A seventy-residue helical binder on a lactoylglutathione lyase family protein

The target is a lactoylglutathione lyase family protein from Chamaesiphon, and the sequence used here may be only one domain of it. The binder covers a surface built from neighboring strands and the loops beside them. Much of that surface is nonpolar, with tryptophan, phenylalanine, isoleucine, leucine and alanine side chains exposed on it. One edge is different in character: a loop there carries two aspartates next to a serine. A binder therefore faces two demands at once, a greasy and partly aromatic middle and a negatively charged rim.

Target sequence: MNLKYIYTRLHVQNYLDCKRFYQDILGLKVSLANDAEEYAEFDAGATKITILNRARLKDYVDSIESATYDRNDAKIILTFAVPNLDDAIAQLKAKGVVVFSSPWQFSDDGLAGGWLSAGIRDPDGNIIELQQILS

Starting binder sequence: GVDEEFRAIRGFVRRQVEASDNLPRILYAIGQQIMTRHLLKGGVLTSEELSEAAERAKAAAKKLLAEKRQ

The two are predicted to dock like this:
């Protein structure tokens, strides 16, 4: 098998808020958008992130168990590398984003370096980790 | 606090040492587990509390690995 990972597809409760978040707040390039269908794709580096309004799932399948979900039951963490975590956090705060997990440095006692991490949420409540790799 | 966080992850630490002799990989896994738990619990611990829990977990891993190699 020669698998290639091409999309992470998010089914969101608030399409326009999430589109603005990924496009304007995070600065990801929109590779495709159809607002009438409440669908968008963003370039996220090695792969794409897509969003679709959960209410639209009825248009693609005969049934879904829920058009909503509990935002606090995270099953996925999206992790983005940033060149400078302090700069990224300053920009996000200036745009009104709450940094719910303050920057934390993990040190591996000099064996491989370590990393800095912080946490934010998208408007749908999805956890986003921002990580700066230290060398 | 820190005592609660360390107690929550010490089983994970033990399993990592049981599965591997590679200390750098064990330490990396500990850091990832601590951060994952922190994010999933809403970021309630301070960076200082996270670092203290991490140092205790790393010390425990090194001790368990040394005992395993006897």
């Amino acid at each position: 098998m020669n698998l290639k990972y091409i999309y992470t597809r998010l089914h969101v409760q608030n399409y326009l808020d999430c589109k603005r978040f990924y496009q304007d707040i995070l600065g990801l390039k929109v590779s495709l958008a159809n607002d009438a269908e409440e669908y968008a794709e963003f370039d996220a580096g090695a792969t794409k992130i897509t969003i679709l309004n959960r209410a639209r799932l009825k248009d693609y399948v005969d049934s879904i168990e829920s058009a909503t979900y509990d935002r606090n039951d995270a099953k996925i963490i999206l992790t983005f590398a940033v060149p400078n975590l302090d700069d990224a956090i300053a920009q996000l705060k200036a745009k009104g984003v709450v940094v719910f997990s303050s920057p934390w440095q993990f040190s591996d006692d000099g064996l491989a370096g370590g990393w800095l991490s912080a946490g934010i949420r998208d408007p749908d409540g999805n956890i986003i980790e921002l990580q700066q790799i230290l060398s | 606090g820190v005592d609660e966080e360390f107690r929550a992850i010490r089983g994970f630490v033990r399993r990592q040492v049981e599965a591997s002799d590679n200390l750098p990989r064990i330490l990396y896994a500990i850091g990832q587990q601590i951060m994952t738990r922190h994010l999933l619990k809403g970021g309630v611990l301070t960076s200082e509390e996270l670092s203290e829990a991490a140092e205790r977990a790393k010390a425990a891993a090194k001790k368990l690995l040394a005992e395993k190699r006897q």

The structures and the binding effects described here are all computed; they are model predictions, not laboratory findings, and whether any of these designs really binds is unknown.

The starting binder, a minibinder, meets the target with its second and third helices. In the model, binder Leu39 sits in the nonpolar middle, against target Ile77, Phe100, Ile127 and the carbon chain of Glu129, with binder Leu40 beside it on Ile77. Binder Met35 covers target Trp104, Ser117 and Ala118. On the third helix, binder Leu50 and Ala54 lean on target Trp104, and binder Ser51 hydrogen-bonds to the same tryptophan. At the charged rim, binder Lys58 and Lys62 both form salt bridges with target Asp109. Each variant below was built on the running best, which at first is this starting design.

The first variant was p.Leu40Phe/p.Gly43Ser. Leu40, on the second helix, rested against target Ile77. Gly43, in the loop after that helix, made only slight contact with target Phe100 and Ser101. The pair is predicted to be strongly damaging, and the running best was kept. The model did not place this variant reliably, so its new contacts cannot be described. One possible reason is size, since phenylalanine is bulkier than the leucine it replaced beside Ile77.

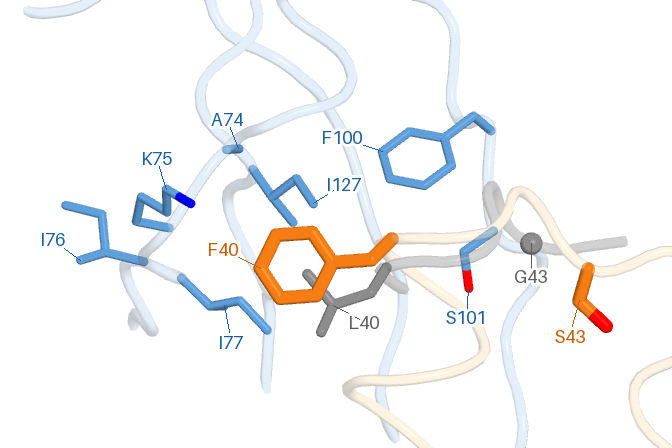
Close-up of p.Leu40Phe/p.Gly43Ser near target residues Ala74, Ile77, Phe100, Ser101 and Ile127, with the old side chains gray, the new ones orange and the target's residues blue. In every panel, a dashed line is a polar contact in that particular model; the text counts only contacts that most of the models share.

The next variant, p.Glu48Asp/p.Ser51Asp, changed two positions on the third helix. Glu48 had no lasting contact with the target, whereas Ser51 hydrogen-bonded to target Trp104. The calculation found little to choose between this variant and the running best, so the replacements are predicted to be tolerated but were not carried forward. Asp51 still hydrogen-bonded to Trp104, and Asp48 remained free of the target. Keeping that hydrogen bond probably accounts for the neutral result.

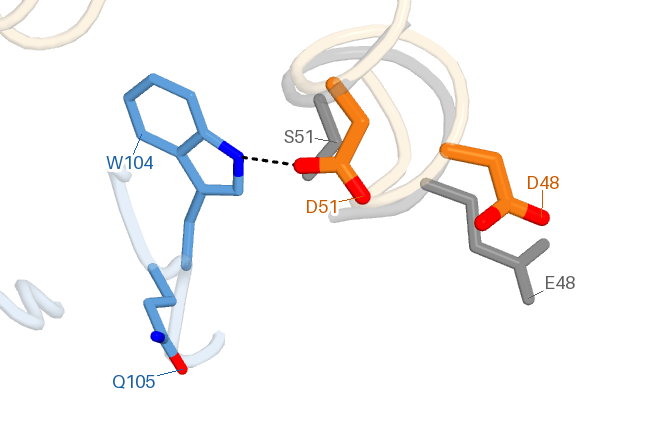
Close-up of p.Glu48Asp/p.Ser51Asp with target residues Trp104 and Gln105.

In p.Ala54Val/p.Lys62Leu, both replacements again fell on the third helix. Ala54 touched target Trp104 and Phe106, and Lys62 held a salt bridge with target Asp109. The variant is predicted to bind more weakly than the running best, which stayed in place. Val54 kept both aromatic neighbors, but Leu62 had no steady partner on the target. Elsewhere, binder Ile34 lost its contact with Trp104 and binder Lys58 lost its contact with Phe106. The missing positive charge opposite Asp109 is a likely part of the cost, though the two replacements were not separated.

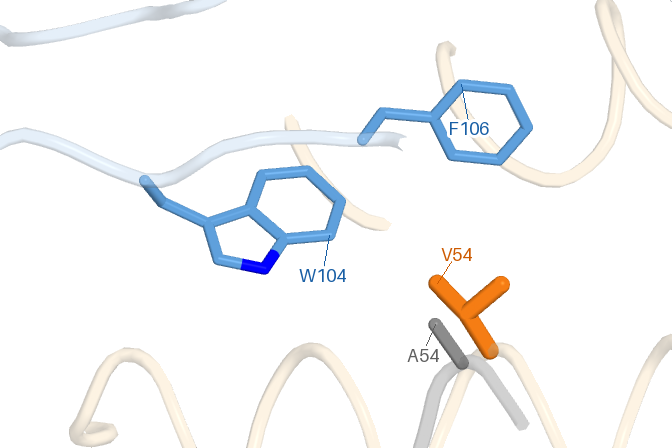
Close-up of p.Ala54Val with target residues Trp104 and Phe106.

The variant p.Leu50His/p.Lys58Val altered two third-helix residues with quite different roles. Leu50 lay on target Trp104. Lys58 reached the rim, where it touched target Phe106 and Asp109, hydrogen-bonded to the backbone of Ser107 and formed a salt bridge with Asp109. The calculation strongly disfavored the pair, and the running best did not change. No trustworthy placement emerged for either new side chain. Valine carries no charge, so it could not replace the salt bridge of Lys58, which may explain some of the loss.

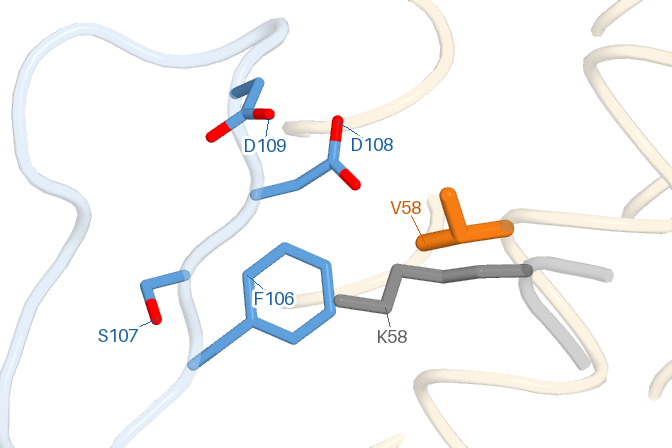
Close-up of p.Lys58Val with target residues Phe106, Ser107, Asp108 and Asp109.

Two second-helix positions changed in p.Pro24Tyr/p.His38Ser. Pro24 rested on target Leu111, while His38 hydrogen-bonded to target Ser101. In silico, the variant came out level with the running best, and the earlier design was retained. Tyr24 still covered Leu111, and Ser38 kept only a marginal contact with Ser101. Binder Leu27 gained contact with target Gly110 and Leu111, yet the salt bridges of Lys58 and Lys62 with Asp109 disappeared. These gains and losses may have offset one another, but the contacts do not settle the matter.

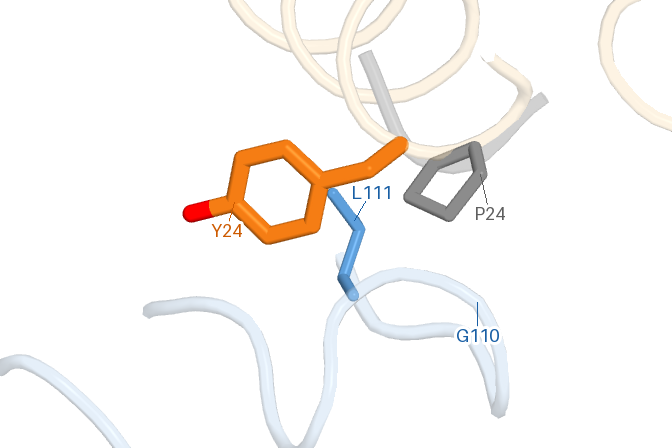
Close-up of p.Pro24Tyr with target residues Gly110 and Leu111.

Position 24 changed again in p.Pro24Met/p.Leu50Thr. In the running best, Pro24 lay on target Leu111 and Leu50 on target Trp104. This variant underperforms in silico, by a plain rather than a large margin, and was not adopted. Its predicted arrangement was too uncertain to yield contacts. Threonine is smaller and more polar than leucine, so weaker cover over Trp104 is a reasonable guess; the effect of Met24 cannot be told apart from it.

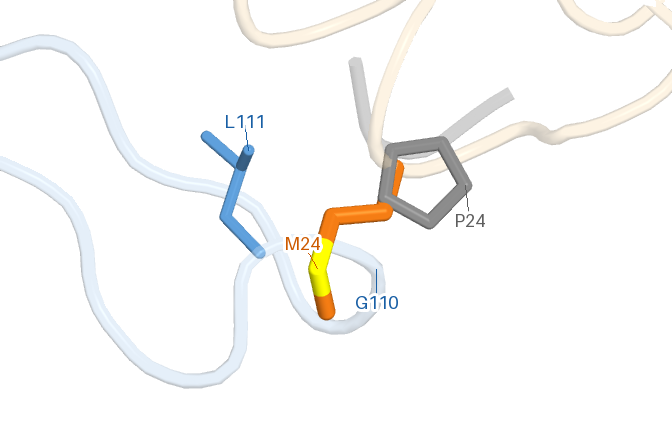
Close-up of p.Pro24Met with target residues Gly110 and Leu111.

The variant p.Leu50Tyr/p.Lys62Arg put an aromatic ring where Leu50 had met target Trp104, and exchanged one positively charged residue for another where Lys62 had paired with target Asp109. It is predicted to be strongly damaging, so the running best stood. Neither new residue could be located with confidence. Because arginine preserves the charge, the bulkier and more polar tyrosine is the more likely source of trouble, although this pair alone does not prove it.

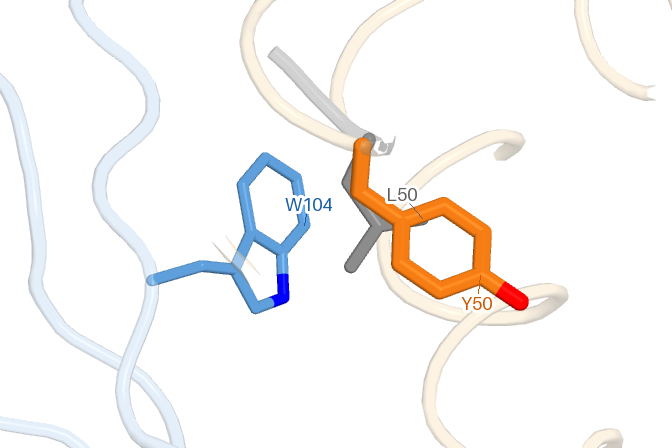
Close-up of p.Leu50Tyr with target residue Trp104.

In p.Pro24Ala/p.Ser51Thr, the second helix lost a proline that touched target Leu111, and the third helix exchanged one hydroxyl-bearing residue for another at the position bonded to target Trp104. The variant outperforms the running best in silico, and both replacements were carried forward. Ala24 still met Leu111, and Thr51 still hydrogen-bonded to Trp104. The contacts therefore show that nothing was lost, but not where the predicted gain arose or which replacement supplied it.

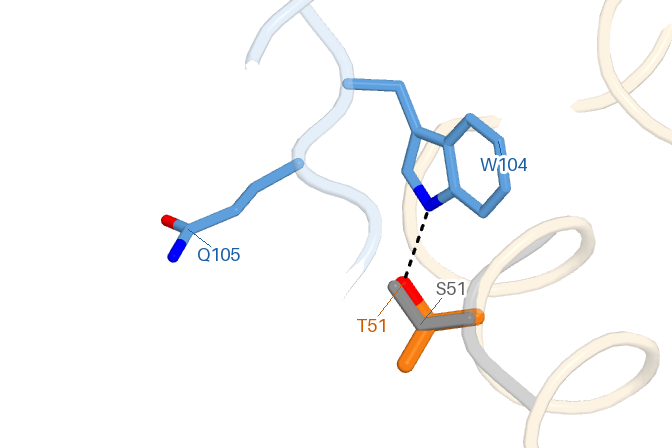
Close-up of p.Ser51Thr with target residues Trp104 and Gln105.

On this new running best, p.Leu23Ile/p.Ala54Asn changed a second-helix residue resting on target Leu111 and a third-helix residue set against target Trp104 and Phe106. The calculation disfavored the variant, and neither replacement was kept. Ile23 and Asn54 both held on to the old neighbors, but binder Lys58 lost its contacts with Phe106 and Asp109. Asparagine is larger and more polar than alanine, which may have made it a poorer neighbor for the two aromatic rings.

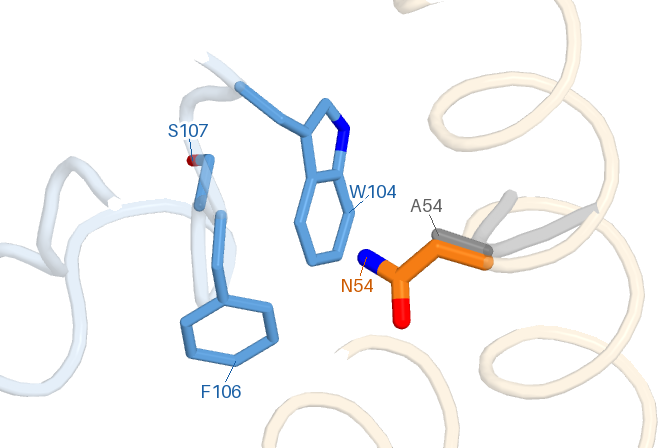
Close-up of p.Ala54Asn with target residues Trp104, Phe106 and Ser107.

The variant p.Ile34Ala/p.Leu40Val trimmed two nonpolar side chains of the second helix. Ile34 had lain on target Trp104 and Leu40 on target Ile77. It is predicted to bind more weakly, and the running best remained. Ala34 made only a glancing contact with Trp104, as did Val40 with Ile77 and Ile127. Binder Ala54 also lost Phe106, and binder Lys58 no longer lay against Asp109. The smaller side chains probably left the nonpolar surface less well covered.

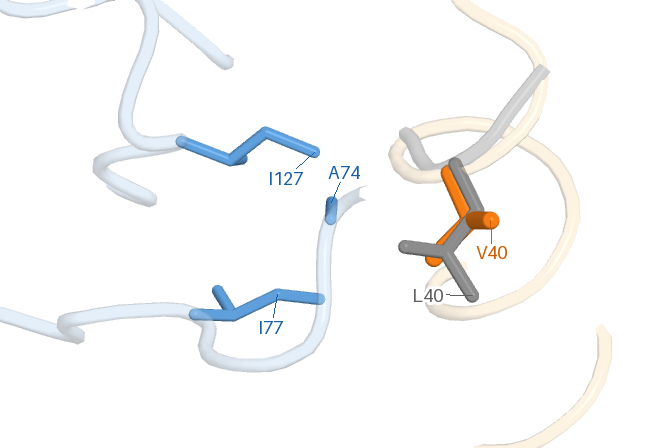
Close-up of p.Leu40Val with target residues Ala74, Ile77 and Ile127.

Bulk was added in p.Leu39Phe/p.Gly42Phe. Leu39, on the second helix, touched target Ile77, Phe100, Ile127 and Glu129, while Gly42, in the following loop, came only lightly against target Phe100 and Arg121. The variant fell far below the running best in silico and was dropped. Phe39 kept its old neighbors and added Ser101, Ala118 and Gly119, and Phe42 lay against Asn72 and Arg121. Yet binder Ile34 lost Trp104, and binder Met35 lost Ala118. The larger rings may have gained their contacts at the expense of those neighbors.

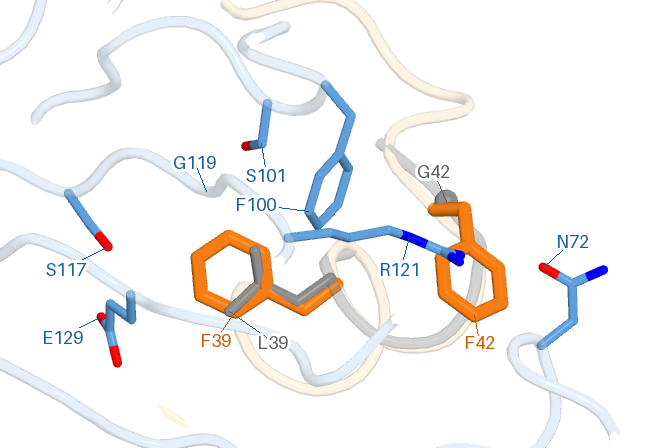
Close-up of p.Leu39Phe/p.Gly42Phe with target residues Asn72, Phe100, Ser101, Gly119, Arg121 and Glu129.

A subtler change at the same central position came with p.Leu39Ile/p.Lys62Thr. Leu39 again faced target Ile77, Phe100, Ile127 and Glu129, and Lys62 formed its salt bridge with target Asp109. The pair is predicted to be strongly damaging, leaving the running best as it was. The modelled position of the variant was not dependable. Threonine cannot supply the positive charge that faced Asp109, a likely contribution; how much the differently shaped isoleucine added is unresolved.

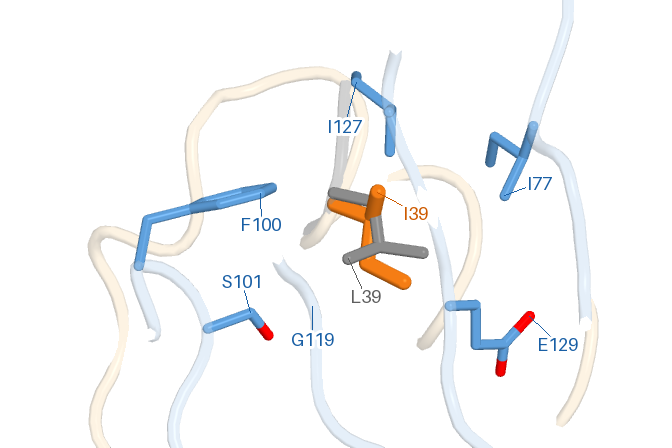
Close-up of p.Leu39Ile with target residues Ile77, Phe100, Ser101, Gly119, Ile127 and Glu129.

In p.Met35His/p.Leu39His, two nonpolar residues of the second helix both became histidine. Met35 had covered target Trp104, Ser117 and Ala118; Leu39 had covered Ile77, Phe100, Ile127 and Glu129. This double replacement was heavily disfavored by the calculation and did not advance. The model offered no secure view of where the histidines would sit. Placing two polar rings opposite a largely nonpolar surface is a plausible cause.

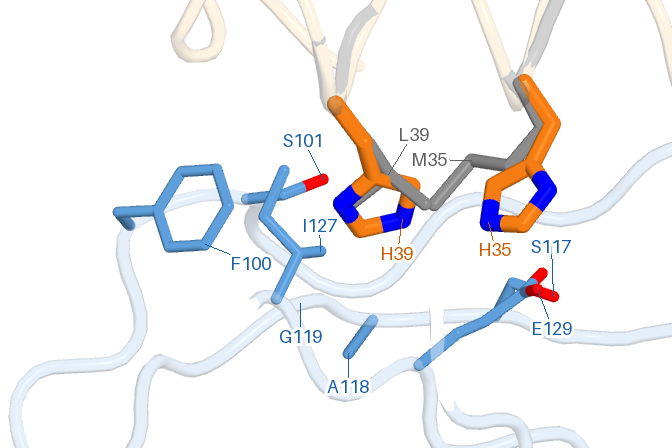
Close-up of p.Met35His/p.Leu39His, the variant laid onto the earlier design's pose, with target residues Phe100, Ser117, Ala118, Ile127 and Glu129.

The variant p.Gln32Leu/p.Thr51Gly replaced a second-helix residue that lay on target Trp115 and the third-helix threonine that hydrogen-bonded to target Trp104. It is predicted to bind far more weakly, and the running best was retained. Leu32 scarcely reached Trp115, Gly51 had only slight contact with Trp104, and binder Ala54 lost Trp104 as well. Glycine has no side chain with which to renew the hydrogen bond, a likely part of the loss, though Leu32 may also have contributed.

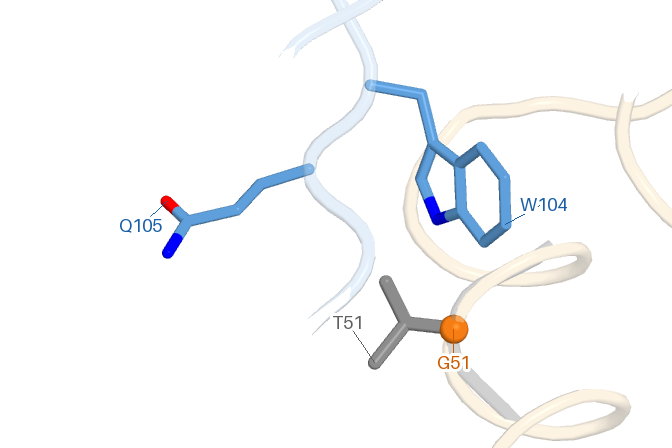
Close-up of p.Thr51Gly with target residues Trp104 and Gln105.

In p.Asn22Ser/p.Tyr28Gln, Asn22 sat in the loop before the second helix without a steady target contact. Tyr28, on that helix, had only light contact with target Phe106 and Trp115 in the running best. The variant is predicted to be advantageous, and both replacements were carried forward. Ser22 stayed clear of the target, while Gln28 formed a hydrogen bond with Trp115. That new polar contact is the likelier reason for the gain, but Ser22 was never tested apart from it.

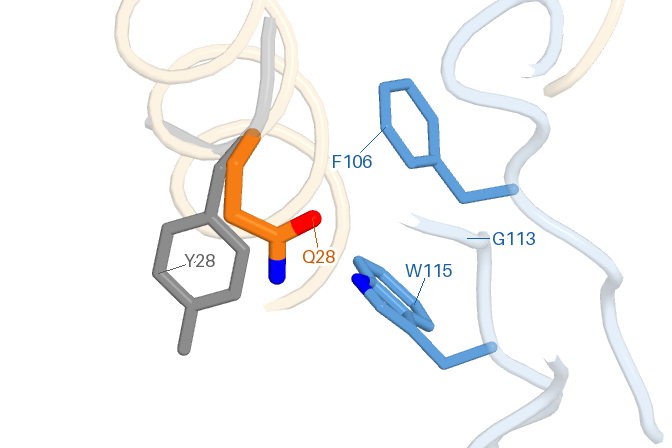
Close-up of p.Tyr28Gln with target residues Phe106, Gly113 and Trp115.

The new glutamine was itself replaced in p.Gln28Asn/p.Leu40Ala, alongside the second-helix leucine that rested on target Ile77. Gln28 had been hydrogen-bonded to target Trp115. The variant underperforms the running best in silico, so Gln28 and Leu40 were both kept. Asn28 still hydrogen-bonded to Trp115, and binder Gln32 gained contact with that tryptophan, but Ala40 made only faint contact with Asn72 and Ile127. The small alanine probably covered the nonpolar surface less well; any cost of Asn28 is hidden within the pair.

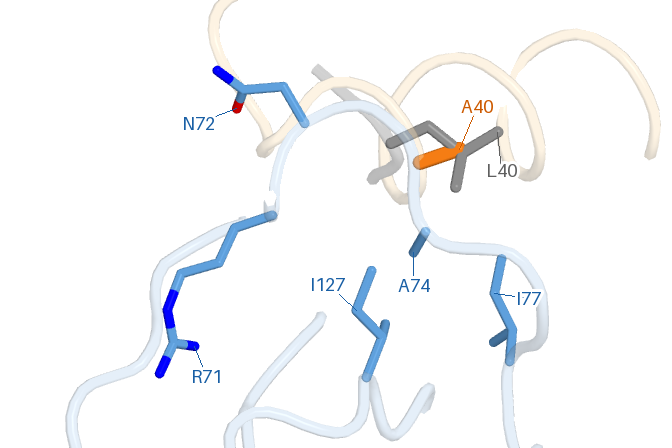
Close-up of p.Leu40Ala with target residues Arg71, Asn72, Ala74, Ile77 and Ile127.

With p.Thr51Asp/p.Lys62Arg, two third-helix contacts were tested together: the hydrogen bond from Thr51 to target Trp104 and the salt bridge from Lys62 to target Asp109. The calculation placed the variant about level with the running best, so it was tolerated but not adopted. Asp51 preserved the hydrogen bond and Arg62 the salt bridge. Equivalent polar and charged contacts are a sufficient explanation for the small effect.

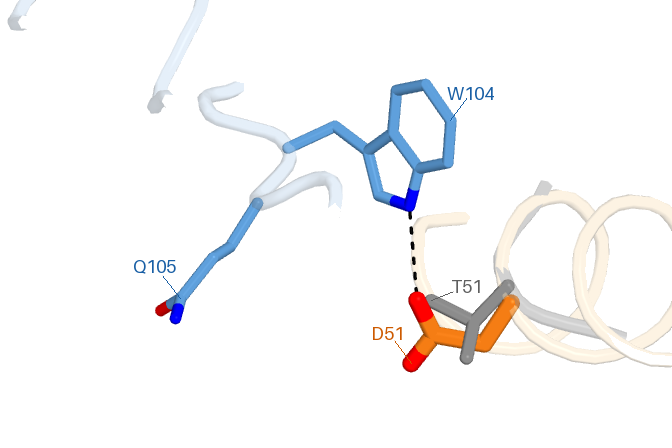
Close-up of p.Thr51Asp with target residues Trp104 and Gln105.

The variant p.His38Tyr/p.Leu39Arg altered neighboring residues on the second helix. His38 hydrogen-bonded to target Ser101, and Leu39 filled its usual place against target Ile77, Phe100, Ile127 and Glu129. The pair is predicted to be severely damaging, and the running best persisted. No convincing placement was obtained for the new side chains. A charged arginine is poorly suited to the nonpolar side chains around position 39, which may account for much of the effect; the part played by Tyr38 is unknown.

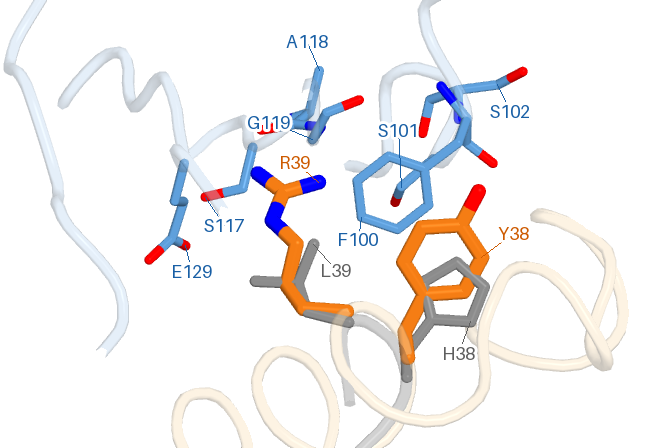
Close-up of p.His38Tyr/p.Leu39Arg, the variant laid onto the earlier design's pose, with target residues Phe100, Ser101, Ala118, Gly119 and Glu129.

In p.Ser47Pro/p.Lys62Arg, both changes lay on the third helix. Ser47 hydrogen-bonded to the backbone of target Pro103, and Lys62 formed a salt bridge with target Asp109. The variant is predicted to bind more tightly than the running best, and both replacements were accepted. Pro47 gave up the hydrogen bond and rested on Ser102, while Arg62 kept the salt bridge. These contacts do not explain the gain. Since Arg62 had been close to neutral beside Asp51, Pro47 may matter more, but it was not tested alone.

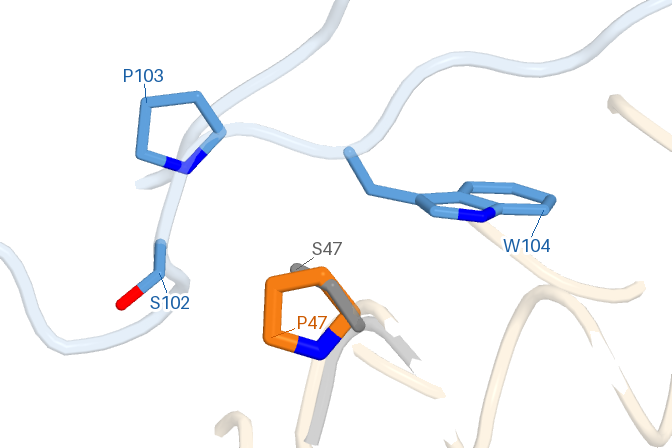
Close-up of p.Ser47Pro with target residues Ser102, Pro103 and Trp104.

That variant is the overall best. Relative to the starting design it carries p.Asn22Ser/p.Pro24Ala/p.Tyr28Gln/p.Ser47Pro/p.Ser51Thr/p.Lys62Arg, and it is predicted to bind far more tightly. In its confidently modelled interface, binder Gln28 hydrogen-bonds to target Asp108 and Trp115 and to the backbone of Gly113.

Final binder sequence: GVDEEFRAIRGFVRRQVEASDSLARILQAIGQQIMTRHLLKGGVLTPEELTEAAERAKAAARKLLAEKRQ

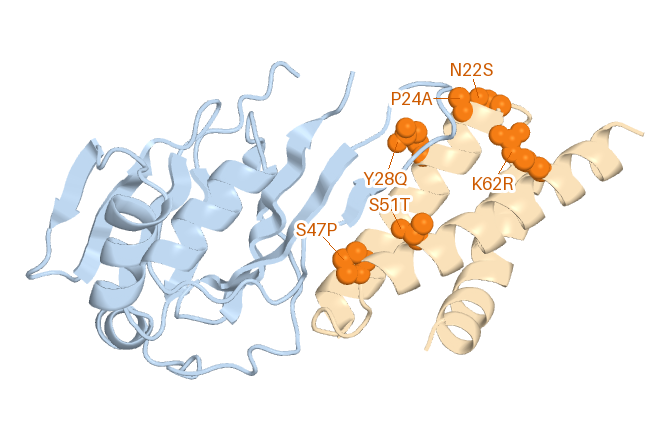
The whole final complex, with the target pale blue, the binder pale orange, and the side chains that differ from the start shown as orange spheres.

What this target wants, so far as the predictions show, is a nonpolar center with well-chosen polar contacts around it. The center is binder position 39, where the predictions favor leucine against target Ile77, Phe100 and Ile127. Phenylalanine, isoleucine, histidine and arginine all appeared in strongly disfavored variants, though always with a second replacement. Position 40 also favors leucine: the larger phenylalanine and the smaller valine and alanine each accompanied a predicted loss. Leucine at position 50 suits target Trp104 better than the histidine, threonine or tyrosine tried there, again in pairs. Isoleucine at 34 and methionine at 35 are worth keeping for the same nonpolar surface, on thinner evidence. Alanine at 54 is favored over valine or asparagine, which suggests that small size helps between Trp104 and Phe106.

Around this center, position 51 needs a side chain able to hydrogen-bond to Trp104. Serine, threonine and aspartate all did so, whereas glycine came with a large predicted loss. Glutamine at 28 is favored for its polar contact with Trp115. Near Asp109, the predictions favor positive charge at 58 and 62, with lysine or arginine both workable at 62. That preference is not absolute, because one variant lost both salt bridges and still held level. Position 24 accepts alanine, proline or tyrosine against Leu111, and proline at 47 appears favorable for reasons the contacts leave open. The predictions advise against polar or charged residues in the nonpolar center, against added bulk where the fit is already close, and against removing the positive charges that face the acidic rim.